The target is the eukaryotic large ribosomal subunit protein uL6.

Target sequence: MIKGVTKGFQYKMRAVYAHFPINCVINPEGTQVEIRNFLGEKYIRKVEMAEGVKISTSTKQKDELILEGNDLEAVSQSAASVQQSTTVKKKDIRKFLDGIYVSEKTTVIQED

Starting minibinder sequence: SIARRLLRYFRRESRRYPYSPEFYERIIRRIRREVRRVSKEDIDFGYDLVYKIRNGEGDVDQLFSRLYIFIRLLLEELAQ

The predicted pose of the binder on its target:
Amino acid sequence: MIKGVTKGFQYKMRAVYAHFPINCVINPEGTQVEIRNFLGEKYIRKVEMAEGVKISTSTKQKDELILEGNDLEAVSQSAASVQQSTTVKKKDIRKFLDGIYVSEKTTVIQED
Amino acid sequence: SIARRLLRYFRRESRRYPYSPEFYERIIRRIRREVRRVSKEDIDFGYDLVYKIRNGEGDVDQLFSRLYIFIRLLLEELAQ
């Protein structure tokens, strides 16, 4: 039996906040994240992952999200959607740092 | 540019020293010395986060995350 090799992509994201902890709720399929309590707002932001992208919470690091897929553009688009969901229009980085940001990008070679 | 080189260095080295206030303080000092257009307010904000980490003021894990993101965004802005 010949083992297959696929290239996987992993983006890690960190939620940062000064006062209102950001609560991220992920559906069982890992295809949607709800972003709650951003800046204390009651409005719930819902972000869909691109096809083939799975989102999960990190077991090792608090306030960390992991996005994985085998299509770099899809993983990157999904991460951008999450980050942009908490982006304000004009931003003084000292005053408006709260948000969810890409912290690490990794290429992972997987054997099946 | 100096800011772009510092950004690349910062991204690499922060993975090795993610929880070292000394590392972040050193980076802030280099930005202050080497990047002429950085504002005093931005430098002071960075040092204040380091000070809070050293004194255990609040959620230290979040303070490190905020410090990393702040410095990255600052360097990205300065590198433009």

All structures and changes in binding described here came from prediction, and none was measured.

The first variant combined Q62L and S65D in the binder's fourth helix. Q62 had hydrogen-bonded to the target's D63 and the backbone of A15 and Y17, while packing against V16 and Y17. S65 had hydrogen-bonded to the target's R14. The result was a large predicted loss, with no reliable binding pose. Leucine cannot make glutamine's side-chain hydrogen bonds, a plausible cause, although the aspartate may have contributed.

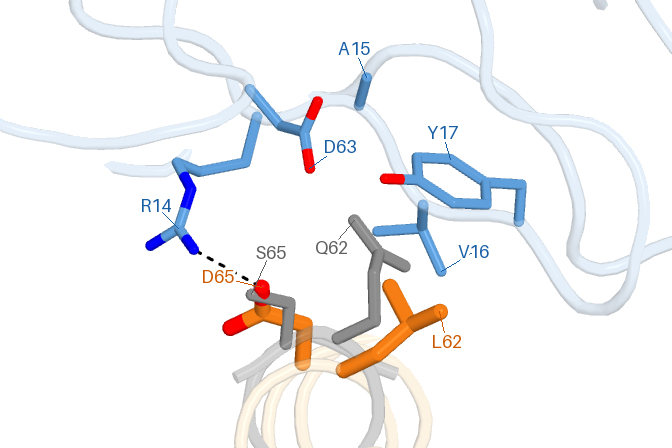
Q62L and S65D beside target residues R14, A15, V16, Y17 and D63, with old side chains in gray, new ones in orange and the target's residues in blue. Dashes in these pictures mark polar contacts in a single prediction; the text counts only contacts that most of the models share.

F45M and F70E replaced phenylalanines in the third and fourth helices, which had rested on the target's R94 and I93, respectively. Predicted binding fell sharply, and the complex could not be placed with confidence. A carboxylate against isoleucine is a likely liability, but its effect could not be separated from the methionine's.

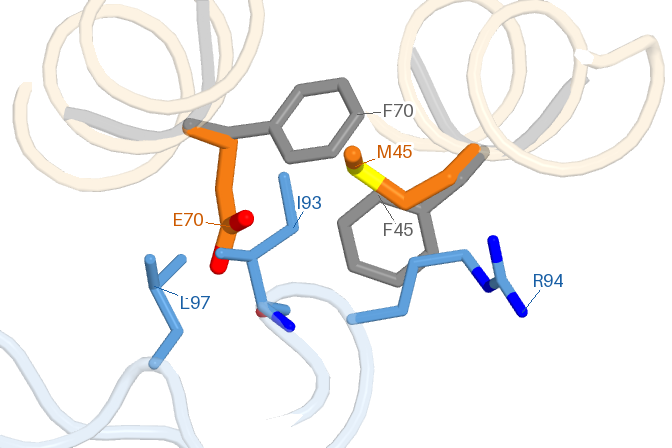
F45M and F70E, overlaid on the earlier design's pose, with target residues I93, R94 and L97.

Next came Y19S and L74Y. The binder's loop residue Y19 had hydrogen-bonded to the target's Q61, and L74, in the fourth helix, had only grazed the target's I93. Predicted binding was essentially unchanged, so the starting sequence remained the working design. Neither new residue held a steady contact with the target, suggesting that the bond to Q61 was dispensable.

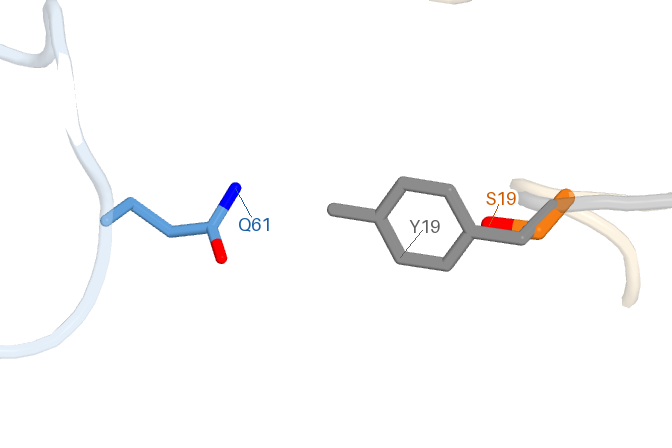
Y19S with the target's Q61.

R72Q and E77Q each removed a charge from the fourth helix. R72 had hydrogen-bonded to the backbone of the target's V102, while E77 had brushed I93. This variant brought a predicted gain and became the working design. Q72 kept the backbone bond and Q77 stayed marginal, while the binder's I69 picked up packing on the target's V16 and Q62 lost it. The bond to V102 evidently needed no positive charge, but neither substitution could be credited alone.

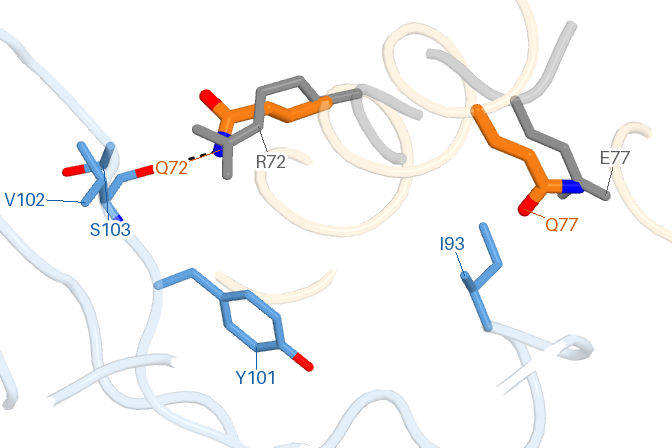
R72Q and E77Q with target residues I93, Y101, V102 and S103.

R66Y changed a fourth-helix arginine that had lain against the target's V16, A18 and L97. A large predicted loss followed, and no dependable pose emerged. Arginine's flexible hydrocarbon stem can follow a nonpolar surface while its charged tip reaches water, an arrangement that a rigid ring probably could not copy.

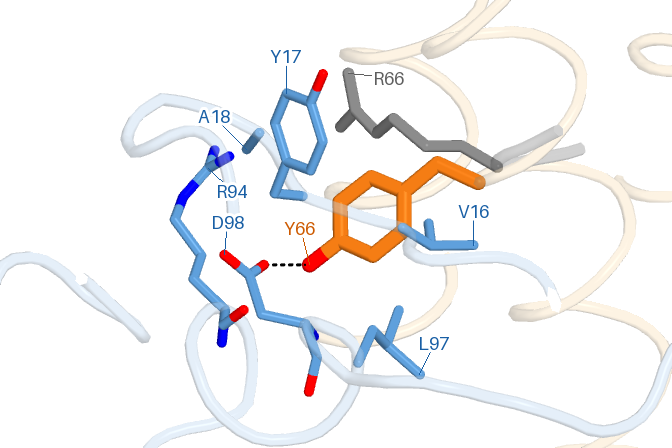
R66Y with target residues V16, Y17, A18, R94, L97 and D98.

L74R put a positive charge at the binder position that only skimmed the target's I93. It produced a large predicted loss and left the binding mode uncertain. So slight a contact did not explain the result. Because tyrosine had been tolerated here alongside Y19S, charge was a likelier problem than size, perhaps through repulsion from the target's R94 or disturbed packing within the binder.

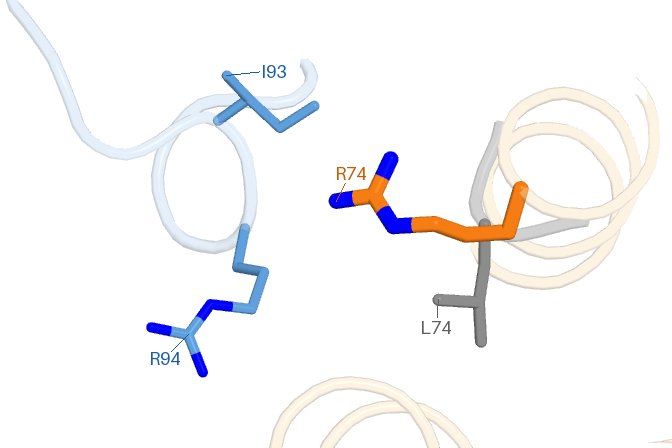
L74R with target residues I93 and R94.

Y19F was then paired with F70V. In the working design, the binder's Y19 made only glancing contact with the target's Q61, whereas F70 packed against I93 and L97. The predicted loss was large, with no well-defined complex. The earlier tolerance of serine at 19 cast suspicion on valine, which is shorter than phenylalanine and less suited to a helix.

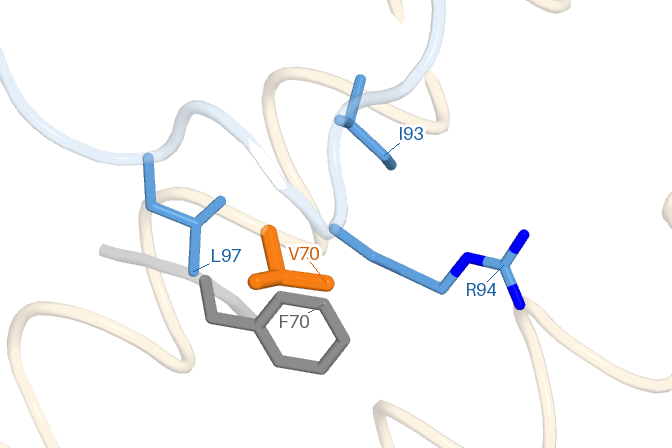
F70V with target residues I93, R94 and L97.

L73F enlarged a fourth-helix leucine that had packed against both I93 and Y101 of the target. Binding was predicted to weaken greatly. F73 still touched I93 but no longer met Y101, suggesting that leucine's shape fitted between the two in a way the flat ring did not.

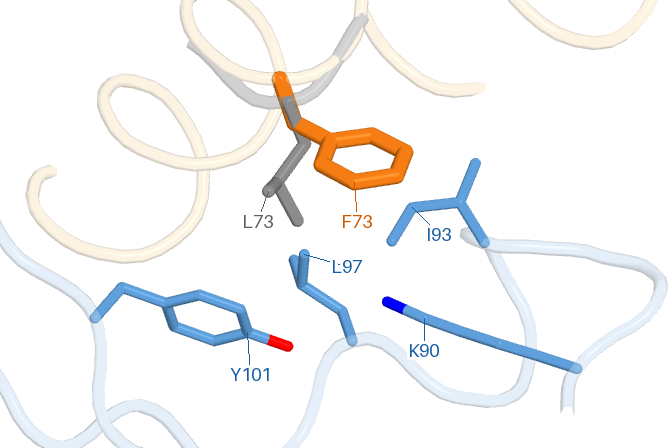
L73F with target residues K90, I93, L97 and Y101.

Y68M replaced a fourth-helix tyrosine that had packed on the target's S103 and hydrogen-bonded to its backbone. The outcome was a predicted gain, and M68 was carried into the working design. The methionine lay against the target's R14 instead, and the binder's S65 also gained packing there. A flexible nonpolar chain suits arginine's stem, and this contact may have outweighed the lost hydrogen bond.

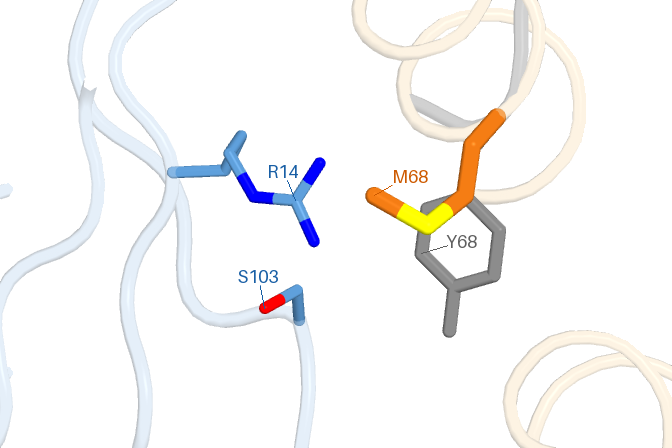
Y68M with target residues R14 and S103.

Another variant combined F70W with L73F. The binder's F70 had covered the target's I93 and L97, and L73 had bridged I93 and Y101. This gave a predicted loss. W70 packed on R94 instead, and F73 again kept only I93, so the larger rings seemed to fit this hydrophobic patch less well. The drop was milder than with L73F alone, but the working design had changed in between, so tryptophan could not be called a partial rescue.

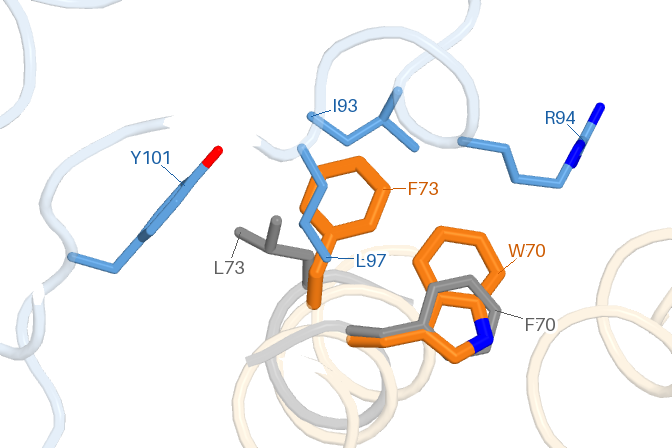
F70W and L73F with target residues I93, R94, L97 and Y101.

Q62I and S65E returned to the early part of the fourth helix. Q62 had been bonded to the target's D63 and the backbone of A15 and Y17, with packing on V16 and Y17, while S65 had both bonded to and packed on R14. The pair caused a large predicted loss, and no trustworthy pose was found. Any attraction between glutamate and R14 apparently failed to offset the loss of the glutamine's bonds, though either substitution could have been harmful.

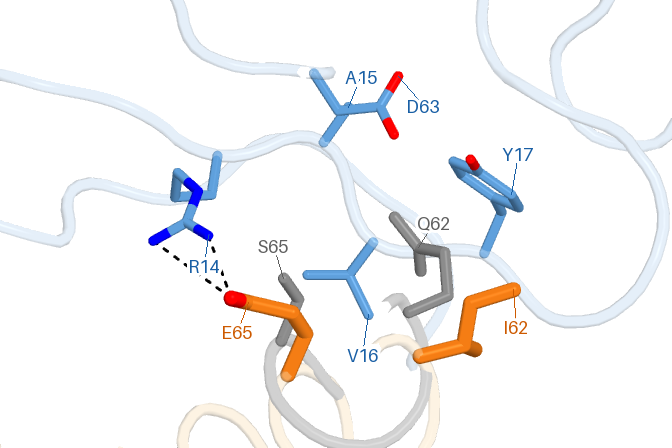
Q62I and S65E with target residues R14, A15, V16, Y17 and D63.

Q62W changed that glutamine alone, at the center of its contacts with the target's A15, V16, Y17 and D63. Here too the predicted loss was large and the pose unresolved. Together with the leucine and isoleucine variants, this suggested that the site needed a slender amide, able to both donate and accept hydrogen bonds, more than it needed hydrophobic surface.

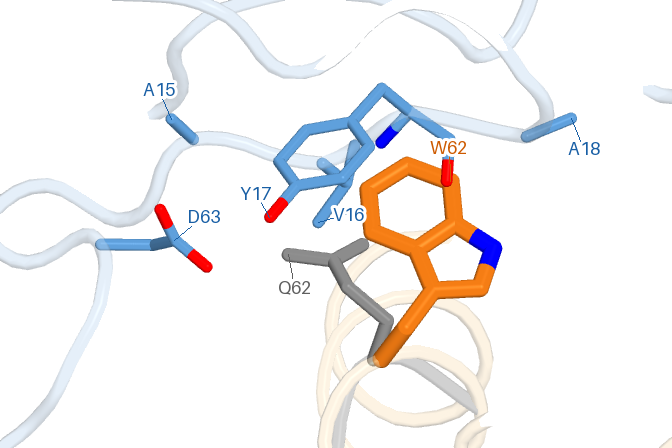
Q62W, overlaid on the earlier design's pose, with target residues A15, V16, Y17, A18 and D63.

R15H was tried with I69E. R15, in the binder's first helix, had packed against the target's E104 and formed a salt bridge with it. I69, in the fourth, had sat on V16 and Y101. Predicted binding dropped steeply, with no convincing placement of the binder. Histidine probably could not maintain the salt bridge, and glutamate brought charge to a nonpolar patch, so either could have been responsible.

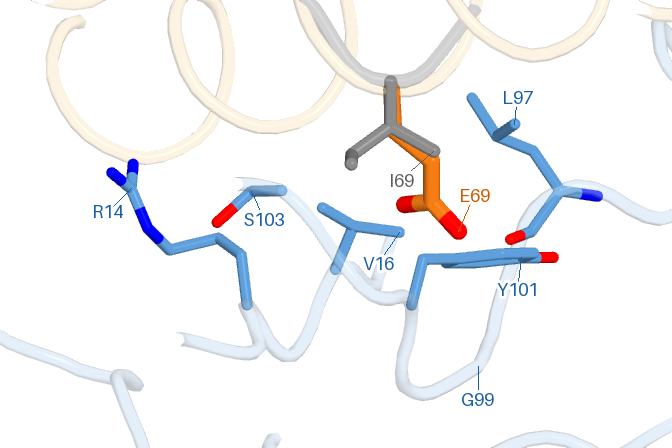
I69E, overlaid on the earlier design's pose, with target residues R14, V16, L97, G99, Y101 and S103.

I27M altered a residue in the binder's second helix that had no persistent contact with the target. It yielded a predicted gain and was kept in the working design. M27 made no lasting target contact either, so the interface offered no explanation. A change in the packing of the binder's own helices was one possibility.

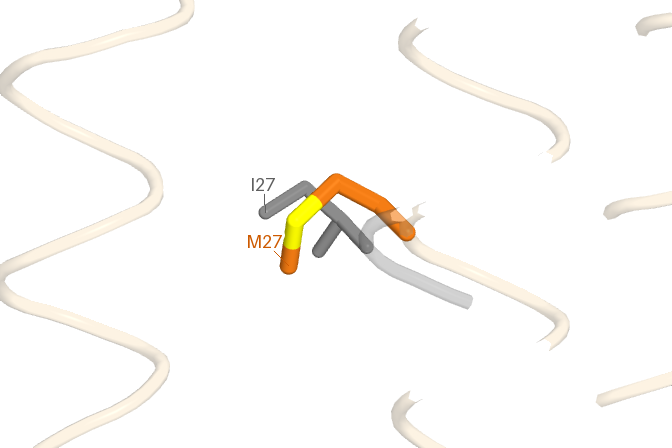
I27M, with no target residue close enough to be drawn.

E41N and D42K replaced neighboring acidic residues in the third helix. E41 had packed on the target's R94, and D42 had formed a salt bridge with it while lying near the like-charged D92. The variant showed a large predicted loss and adopted no reliable pose. Lysine might have relieved repulsion from D92, but together the substitutions turned an acidic patch facing R94 into a positive one, which probably mattered more.

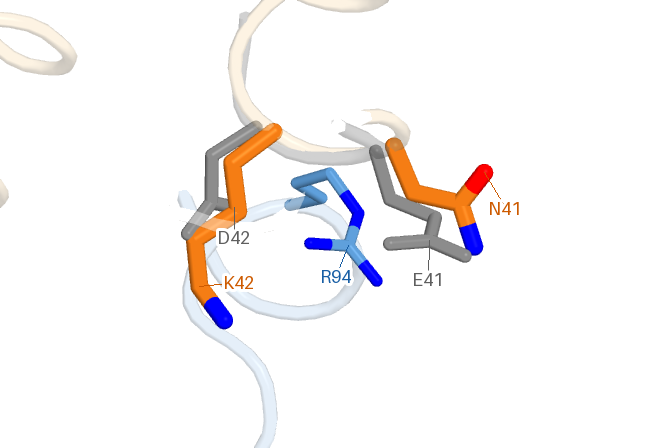
E41N and D42K, overlaid on the earlier design's pose, with the target's R94.

S65H and I69F introduced rings one turn apart on the fourth helix. S65 had bonded to and packed on the target's R14, and I69 had contacted V16 and Y101. A large loss was predicted. H65 still packed on R14, F69 spread across R14, V16, Y101, V102 and S103, and the binder's D61 gained a salt bridge to R14. However, the hydrogen bond at 65 disappeared, as did the binder's contacts from R15 to E104, Y19 to Q61 and M68 to R14. The added bulk may have shifted the binder out of its better fit.

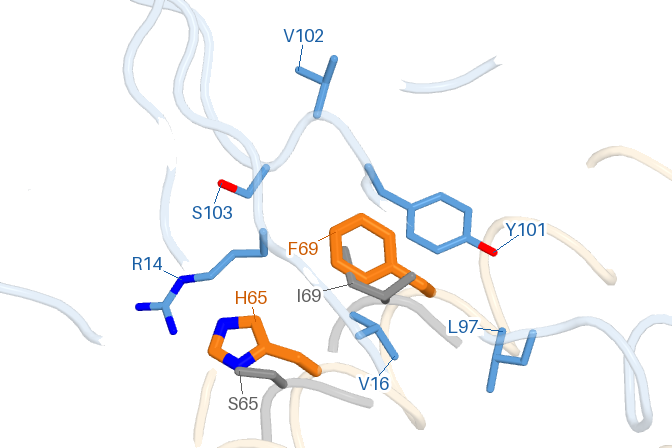
S65H and I69F with target residues R14, V16, L97, Y101, V102 and S103.

S65A removed only the hydroxyl from the binder serine that bonded to and packed against the target's R14. Predicted binding held about level, and the working design kept serine. A65 still packed on R14, although M68 no longer did. The hydrogen bond thus appeared optional, and small size may have been what counted at 65.

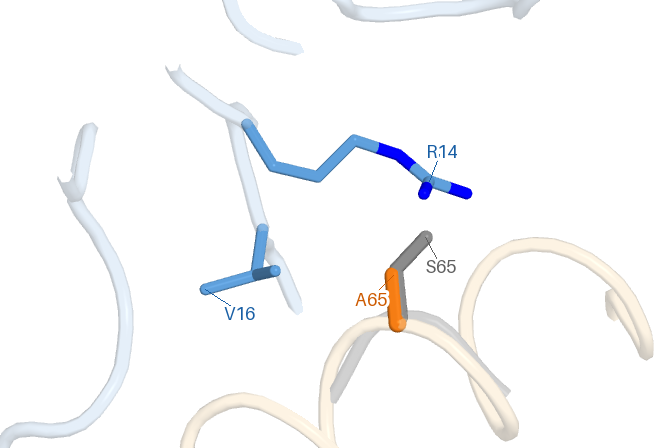
S65A with target residues R14 and V16.

F45D exchanged the third-helix ring that lay on the target's R94 for a short acidic side chain. The change came out as a predicted loss. D45 formed a salt bridge with the target's K95 but gave up the packing on R94. An ion pair that competes with water was probably worth less than an aromatic face against the arginine.

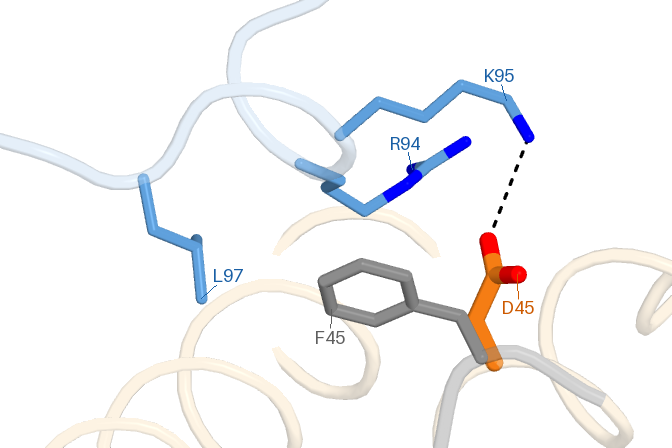
F45D with target residues R94, K95 and L97.

The best design overall carried I27M, Y68M, R72Q and E77Q. It showed a large predicted gain over the starting minibinder, and its interface was modelled with confidence.

Final sequence: SIARRLLRYFRRESRRYPYSPEFYERMIRRIRREVRRVSKEDIDFGYDLVYKIRNGEGDVDQLFSRLMIFIQLLLEQLAQ

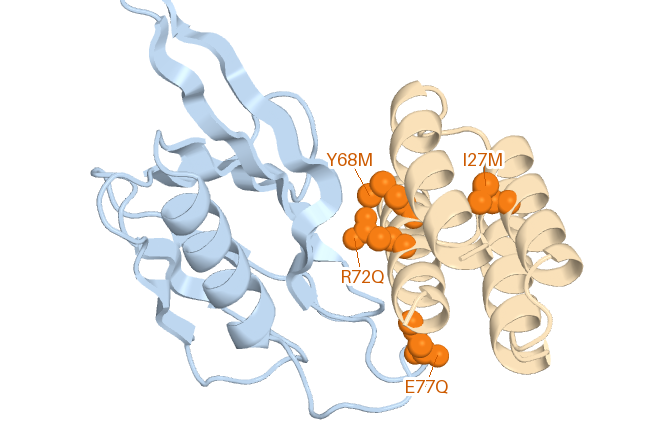
The final complex, with the target in pale blue, the binder in pale orange and the side chains that differ from the start as orange spheres.

The predictions favored an interface carried mainly by the binder's fourth helix. They favored glutamine at 62 for the target's D63 and the backbone of A15 and Y17, and a long, flexible arginine at 66 across V16, A18 and L97. The target's hydrophobic surface of V16, I93, L97 and Y101 was best matched by I69, F70 and L73, although only leucine's importance was tested in isolation. Beside the target's R14, a small residue at 65 and methionine at 68 did well, and neutral glutamine at 72 sufficed for the V102 backbone. Outside that helix, the predictions favored aromatic F45 and the acidic E41 and D42 pair facing the target's R94, and methionine at 27 for reasons unknown. The binder's R15 stayed against the target's E104, though its value was never isolated. Variants were predicted to fare worse when they put larger rings or new charges on the hydrophobic surface, a ring at 66, nonpolar residues at 62, or positive charge at 42 or 74.